# Substitutions in a minibinder against a Pseudomonas DUF1652 domain-containing protein

The target, a DUF1652 domain-containing protein from Pseudomonas: MRRSFPAACVLLQEHFAPLGVDASMDSPHSMLVRILQPGTGATLLSIAGIACSTSLHRDDIARIIDEIESDMRLLQPQLLSRHC

The starting minibinder: QSILAFILSLLRELEYEAYRYRRARPGRTIESVYPVEDENGRPIEITVTFRWNDNGELIIVEIRQ

Modelled complex:
Amino acid sequence: MRRSFPAACVLLQEHFAPLGVDASMDSPHSMLVRILQPGTGATLLSIAGIACSTSLHRDDIARIIDEIESDMRLLQPQLLSRHC
Amino acid sequence: QSILAFILSLLRELEYEAYRYRRARPGRTIESVYPVEDENGRPIEITVTFRWNDNGELIIVEIRQ
Repeated sequence: MRRSFPAACVLLQEHFAPLGVDASMDSPHSMLVRILQPGTGATLLSIAGIACSTSLHRDDIARIIDEIESDMRLLQPQLLSRHC
Repeated sequence: QSILAFILSLLRELEYEAYRYRRARPGRTIESVYPVEDENGRPIEITVTFRWNDNGELIIVEIRQ
């Protein structure tokens, strides 16, 4: 099943909650993702050049999540300790 | 000095961790915002810009307040 880019962004927002996610395409094949602090909306992490398209399979969305989490684990590991 | 100590610690972790998570992502940039303390112990934010180079290493290209 393929998702539009905006629909995929909703899935990203749901996955990373309570962190905010602001994603936009900067070309037909790449996106910029910003991870935002809950409540304030302050940017914590900004990742450019993530490969994507305007029509995304479930596997693409899983890959995008994995890329974001890998960067978080490397640069801001405390963000992966979600509220429990 | 709080900021310098933080940067040195970050570089040490990146050297080890980047090798483990190395992927073919040349040219991709990441900005990361860190709360640190100034000389007086007051909270400030710094923004560190990283880039994956052609060797799969993550390098710092800019540090700004």

All structures and effects on binding were predicted by computation, not measured.

## Y34M and L58M

With Y34M and L58M, the binder's predicted association with the target deteriorated. Binder Y34, on the first strand, had hydrogen-bonded to the backbone of target L75 and rested against Q76; methionine offered only nonpolar contact with L75. Binder loop residue 58 touched target L74 and L75 with either side chain. The unreplaced hydrogen bond may explain the decline, although neither substitution was tested alone. The starting design remained the parent sequence.

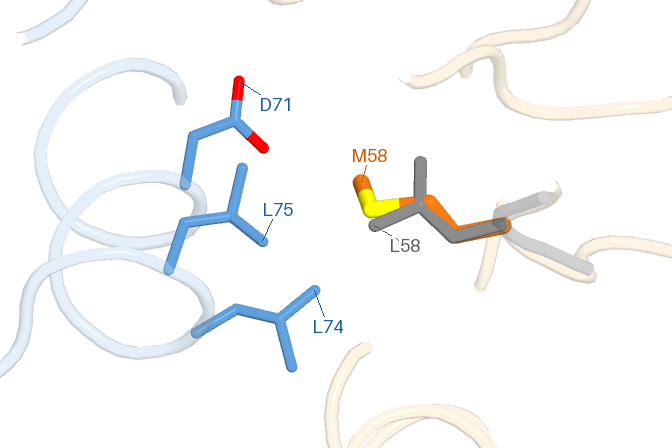
Binder L58M with target D71, L74 and L75; in the close-ups, old side chains are gray, new ones orange and target residues blue. These views use one predicted model apiece and draw its polar contacts as dashes; the text counts only contacts that most of the models share.

## E13R, V33I and W52Y

For the E13R, V33I and W52Y variant, the computed strength of binding grew greatly. On the binder's helix, E13 had lacked a steady partner, whereas arginine hydrogen-bonded to the backbone of target L74 and lay against P77. Binder I33 kept the backbone hydrogen bonds to target L44 and Q76 while its packing shifted from L44 to T43. On the binder's second strand, Y52 exchanged tryptophan's contact with target L74 for a hydrogen bond to D71. The new donors plausibly suited the oxygen atoms of this target helix, but the credit could not be divided. This variant became the parent sequence.

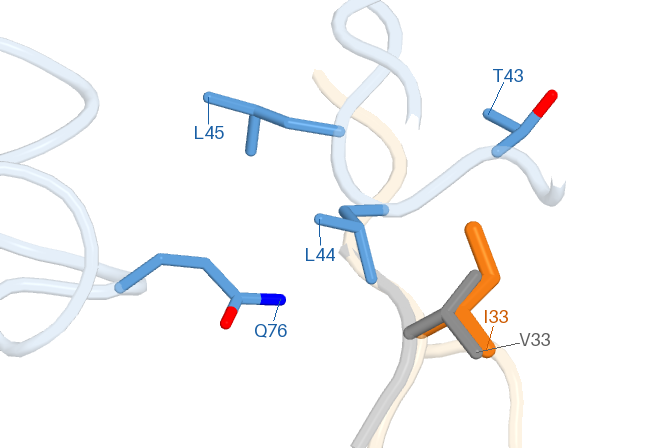
Binder V33I with target T43, L44, L45 and Q76.

## R13D and E17Y

When R13D and E17Y were applied, predicted binding went down. Aspartate, short and unable to donate a side-chain hydrogen bond, lost arginine's contacts with the target's L74 backbone and P77. Binder Y17 leaned on target L74 as glutamate had, making position 13 the likelier cause. A salt bridge gained between binder R25 and target D71 did not make up the difference.

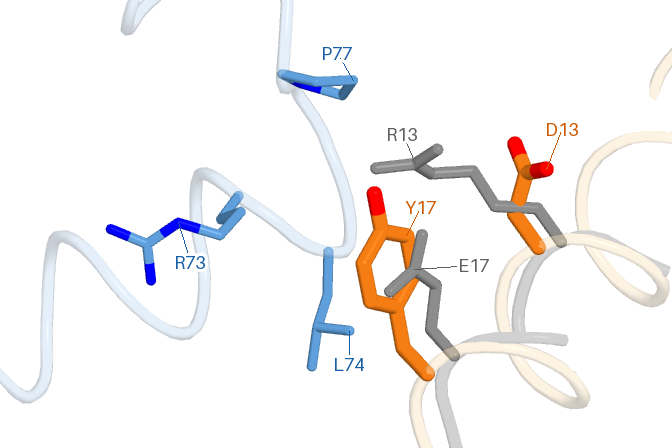
Binder R13D and E17Y with target R73, L74 and P77.

## I3V, Y34N and T49F

The binder carrying I3V, Y34N and T49F was predicted to underperform the parent sequence by a wide margin. Binder Y34 had packed against target L75 and bonded to its backbone, while I3 and T49 had made no steady target contact. The variant could not be placed reliably on the target, so no new contacts were available to explain the loss.

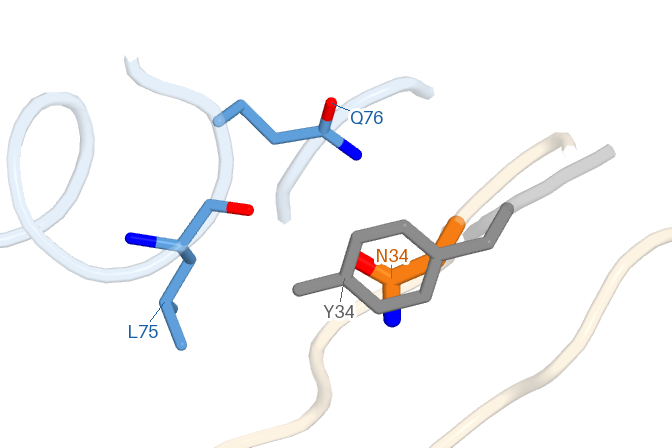
Binder Y34N with target L75 and Q76.

## R22P, R23K and Y34N

With R22P, R23K and Y34N, the modelled association weakened. In the binder's loop, R23 had formed a salt bridge with target D66 and a hydrogen bond with S70. Lysine kept the charge but only grazed D66, perhaps because it lacks arginine's broad, multiple-donor guanidinium group. Binder N34 scarcely reached target L75 and Q76. Position 22 had no steady partner before or after, though proline may have constrained the loop.

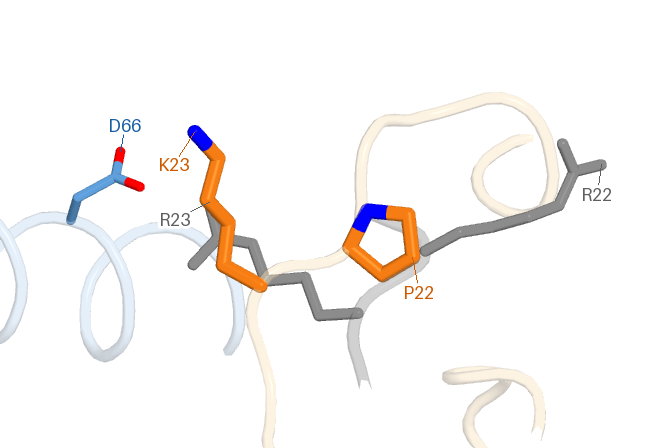
Binder R23K and R22P with target D66, the old binder superimposed on the new pose.

## L14F, R23Q and T29F

For the L14F, R23Q and T29F variant, the expected strength of binding shrank. Binder F14 packed against target L75, which leucine had only brushed, and F29 preserved the backbone hydrogen bond to target A48. Neutral Q23, however, lost the links to target D66 and S70. Added nonpolar contact apparently could not replace those polar interactions.

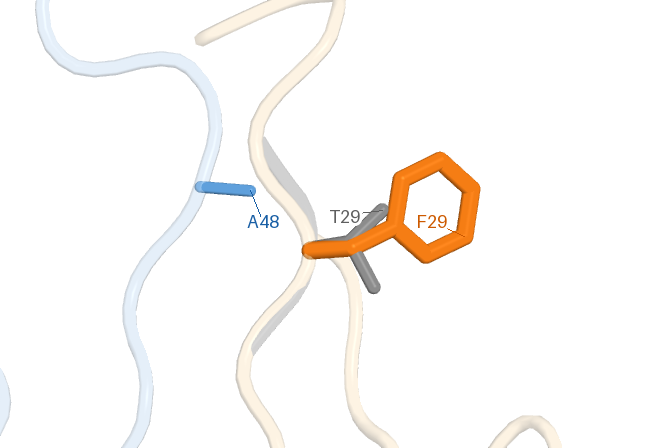
Binder T29F with target A48.

## G27W, E31V and S32Y

When G27W, E31V and S32Y were introduced, predicted binding fell steeply, and no dependable model of the complex emerged. Binder E31 had paired with the backbone of target S46, and binder S32 had hydrogen-bonded to target Q76. Replacing that small serine and a flexible loop glycine with bulky rings might have disturbed the strand pairing, but this remained conjecture.

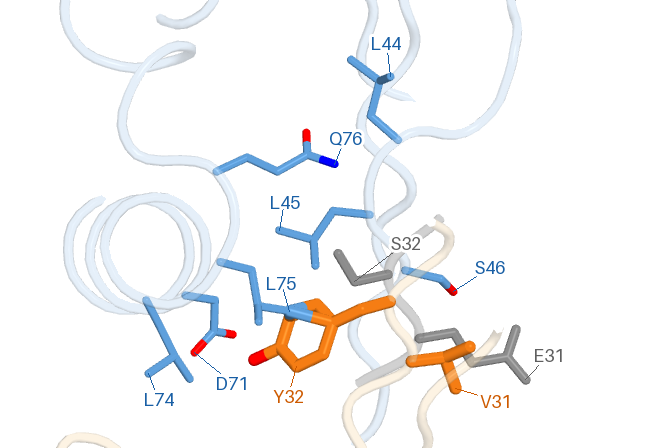
Binder S32Y and E31V with target L44, L45, S46, D71, L74, L75 and Q76.

## R28K, E31K and S32L

The binder with R28K, E31K and S32L underperformed the parent sequence in the predictions. Binder K28 retained the salt bridges to target E67 and D71 but lost contact with A48, and K31 kept its backbone bond to target S46. Binder L32 traded serine's hydrogen bond to target Q76 for packing against L45, L75 and Q76. Its neighbor I33 also lost a hydrogen bond to Q76, suggesting that the larger side chain had shifted the strand.

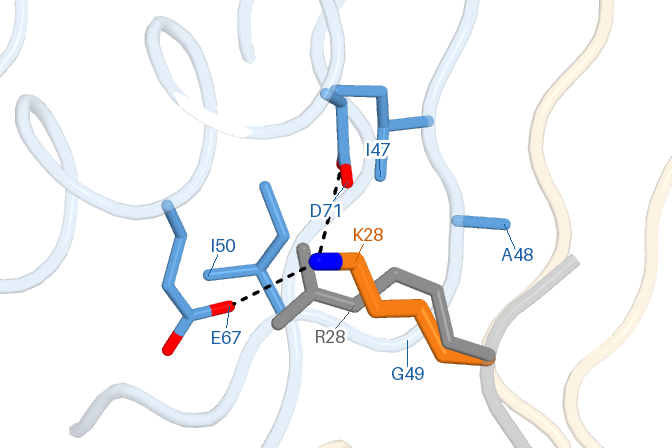
Binder R28K with target I47, A48, G49, I50, E67 and D71.

## L4R and Y34N

With L4R and Y34N, the computed association deteriorated. Binder N34 gave up tyrosine's hydrogen bond and packing at target L75, leaving only glancing contact with L75 and Q76. Binder position 4 had no steady target contact in either form, so any effect of placing a charge there was probably indirect.

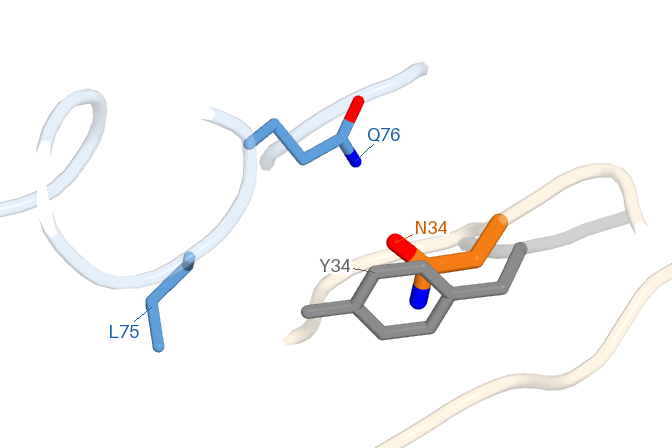
Binder Y34N beside target L75 and Q76.

## Y34N and I46V

For the Y34N and I46V variant, the predicted strength of binding grew. This time binder N34 replaced tyrosine's contacts at target L75 with a hydrogen bond to Q76, a role suited to its amide. Binder R25 also engaged target S70 and D71, although binder I30 lost packing against target L45 and I47. Position 46, on the binder's second strand, made no steady target contact.

Y34N had appeared in three poorer variants, so its value seemed to depend on the accompanying substitutions. The smaller V46 may have altered the binder's internal packing, but the contacts did not establish this. Both substitutions were carried into the new parent sequence.

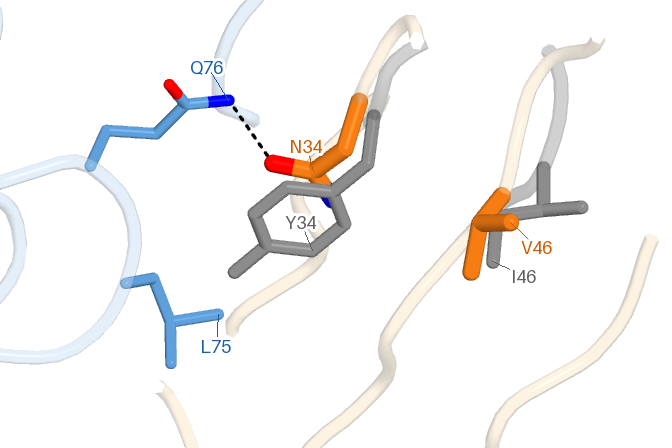
Binder Y34N and I46V with target L75 and Q76.

## G27E, R28K and I33P

When G27E, R28K and I33P were applied, modelled binding dropped sharply, and the binder's placement became uncertain. Binder I33 had used its backbone to bond with target L44 and Q76. Proline has no amide hydrogen and fits strands poorly, making it a plausible cause. The acid at position 27 and the replacement of R28, which had bridged target E67 and D71, could also have contributed.

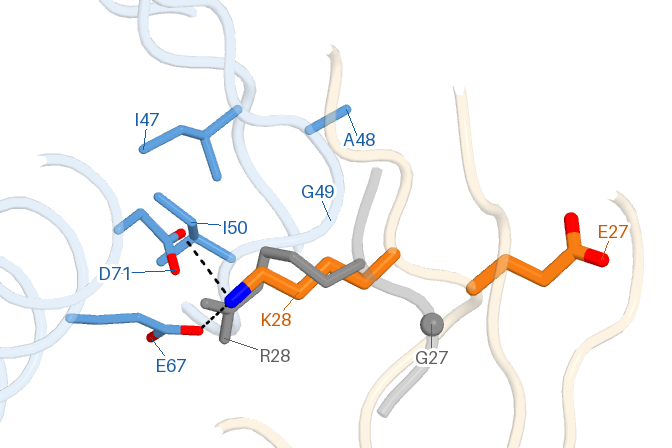
Binder R28K and G27E with target I47, A48, G49, I50, E67 and D71.

## E17K and S32L

The binder bearing E17K and S32L was computed to fall far short of the parent sequence. Binder K17 still touched target L74, and L32 packed against target L45 and Q76, where serine had met L75 and Q76. The clearer losses lay elsewhere: binder R13 and R23 no longer hydrogen-bonded to target L74 and S70, respectively. Reversing a charge near these arginines may have displaced them, though S32L had now featured in two poorer variants.

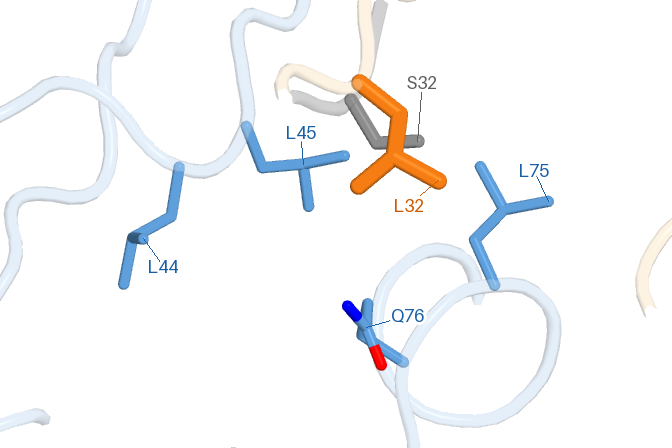
Binder S32L with target L44, L45, L75 and Q76.

## R25L and I30V

With R25L and I30V, the predicted association deteriorated severely. Binder L25 could reproduce neither arginine's hydrogen bond to target S70 nor its salt bridge to D71, and merely skimmed G49. Binder V30 kept contact with target L75 and exchanged D71 for I47. The salt bridge from binder R23 to target D66 also disappeared, pointing to a loosening of the loop from the target's acidic patch.

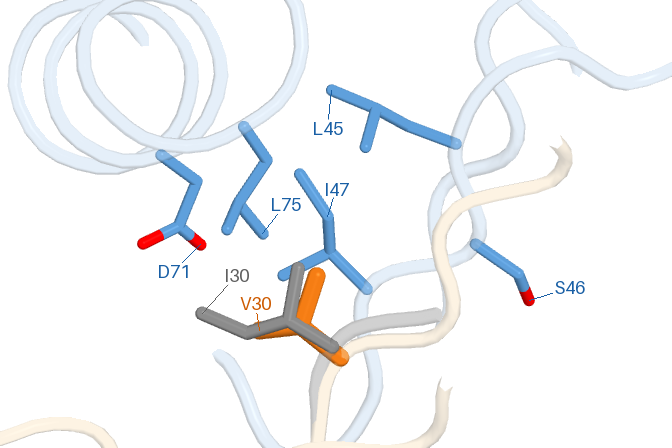
Binder I30V with target L45, S46, I47, D71 and L75.

## L10R and E31Y

For the L10R and E31Y variant, the expected strength of binding shrank greatly. Binder L10 had lightly touched target L74 and L75, and E31 had paired with the backbone of target S46. A charge beside those leucines, or within the binder's own core, could have been costly, but the complex was too uncertain to show a cause.

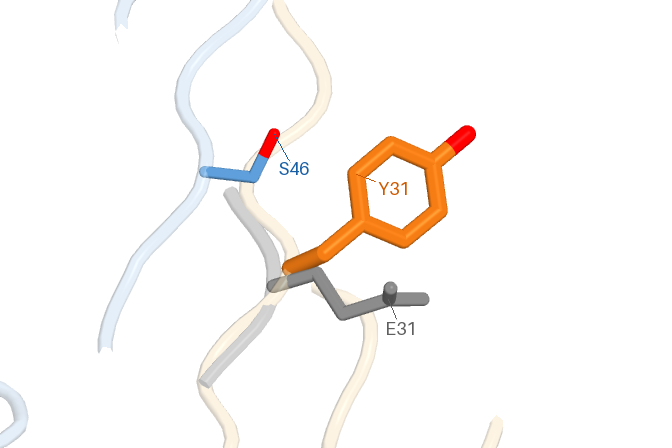
Binder E31Y with target S46.

## L8E, R13Y and I63V

When L8E, R13Y and I63V were introduced, computed binding went far down. Binder Y13 preserved the hydrogen bond and packing at target L74 but lost P77, while binder R25 lost its bond to target S70. These modest changes did not fully explain the decline. Binder positions 8 and 63 had no steady target contact, so an effect on the fold was also possible.

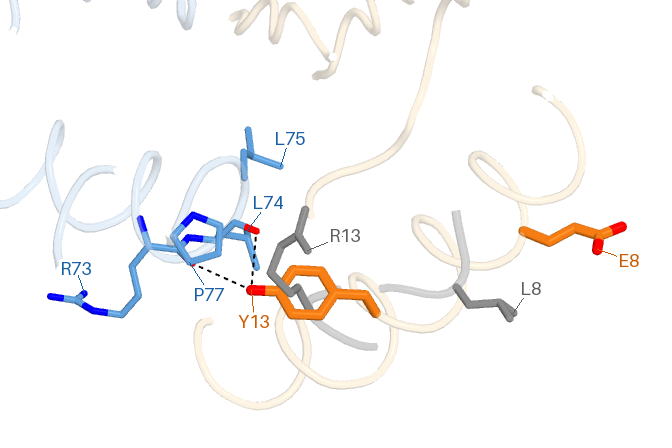
Binder R13Y and L8E with target R73, L74, L75 and P77.

## L14I, Y21D and I33V

The binder with L14I, Y21D and I33V was predicted to perform far below the parent sequence. Binder Y21 had lain against target R73; aspartate, despite its complementary charge, formed no salt bridge there and only brushed S70. Binder position 14 stayed marginal, and V33 kept its backbone bonds while packing against target L44 instead of T43. Loss of the aromatic ring was the likeliest cause, though it was not isolated.

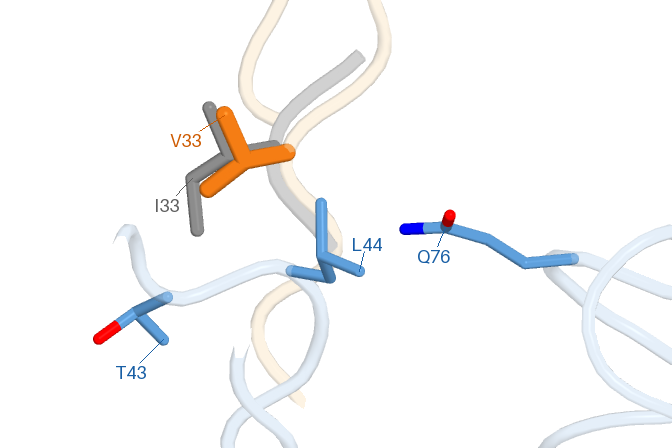
Binder I33V with target T43, L44 and Q76.

## What the target wants from a binder

The best design carried E13R, V33I, Y34N, I46V and W52Y, and was predicted to bind far better than the starting minibinder.

Its sequence: QSILAFILSLLRRLEYEAYRYRRARPGRTIESINPVEDENGRPIEVTVTFRYNDNGELIIVEIRQ

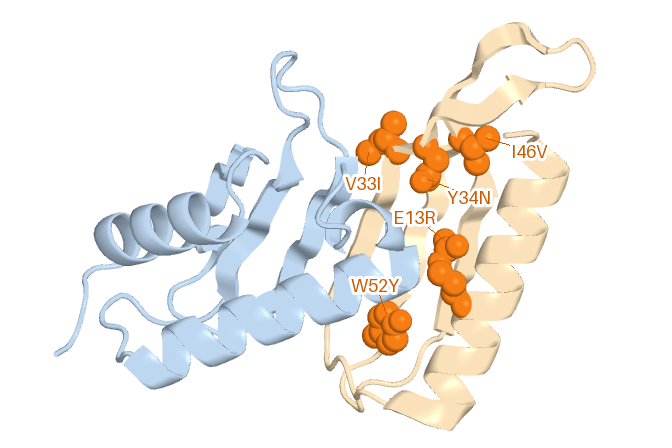
The final complex, with the target pale blue, the binder pale orange and side chains that differ from the start as orange spheres.

The predictions favored a binder strand paired with the target's strand, through backbone bonds from positions 29, 31 and 33 to target A48, S46 and L44. Small polar residues met target Q76: serine at binder position 32 and, in the company of V46, asparagine at 34.

Along the target helix, they favored binder arginines at 23, 25 and 28 facing D66, E67, S70 and D71, and another at 13 reaching the L74 backbone and P77. Nonpolar binder residues I30, V48 and F50 covered target L75, F50 and E17 met target L74, and aromatic Y21 rested on target R73.

The predictions disfavored variants that replaced these arginines, even with lysine, or that put bulk at 32, proline at 33, aspartate at 21, lysine at 17 or charges in place of the binder's helix leucines. Because every variant combined substitutions, each of these preferences remained an inference.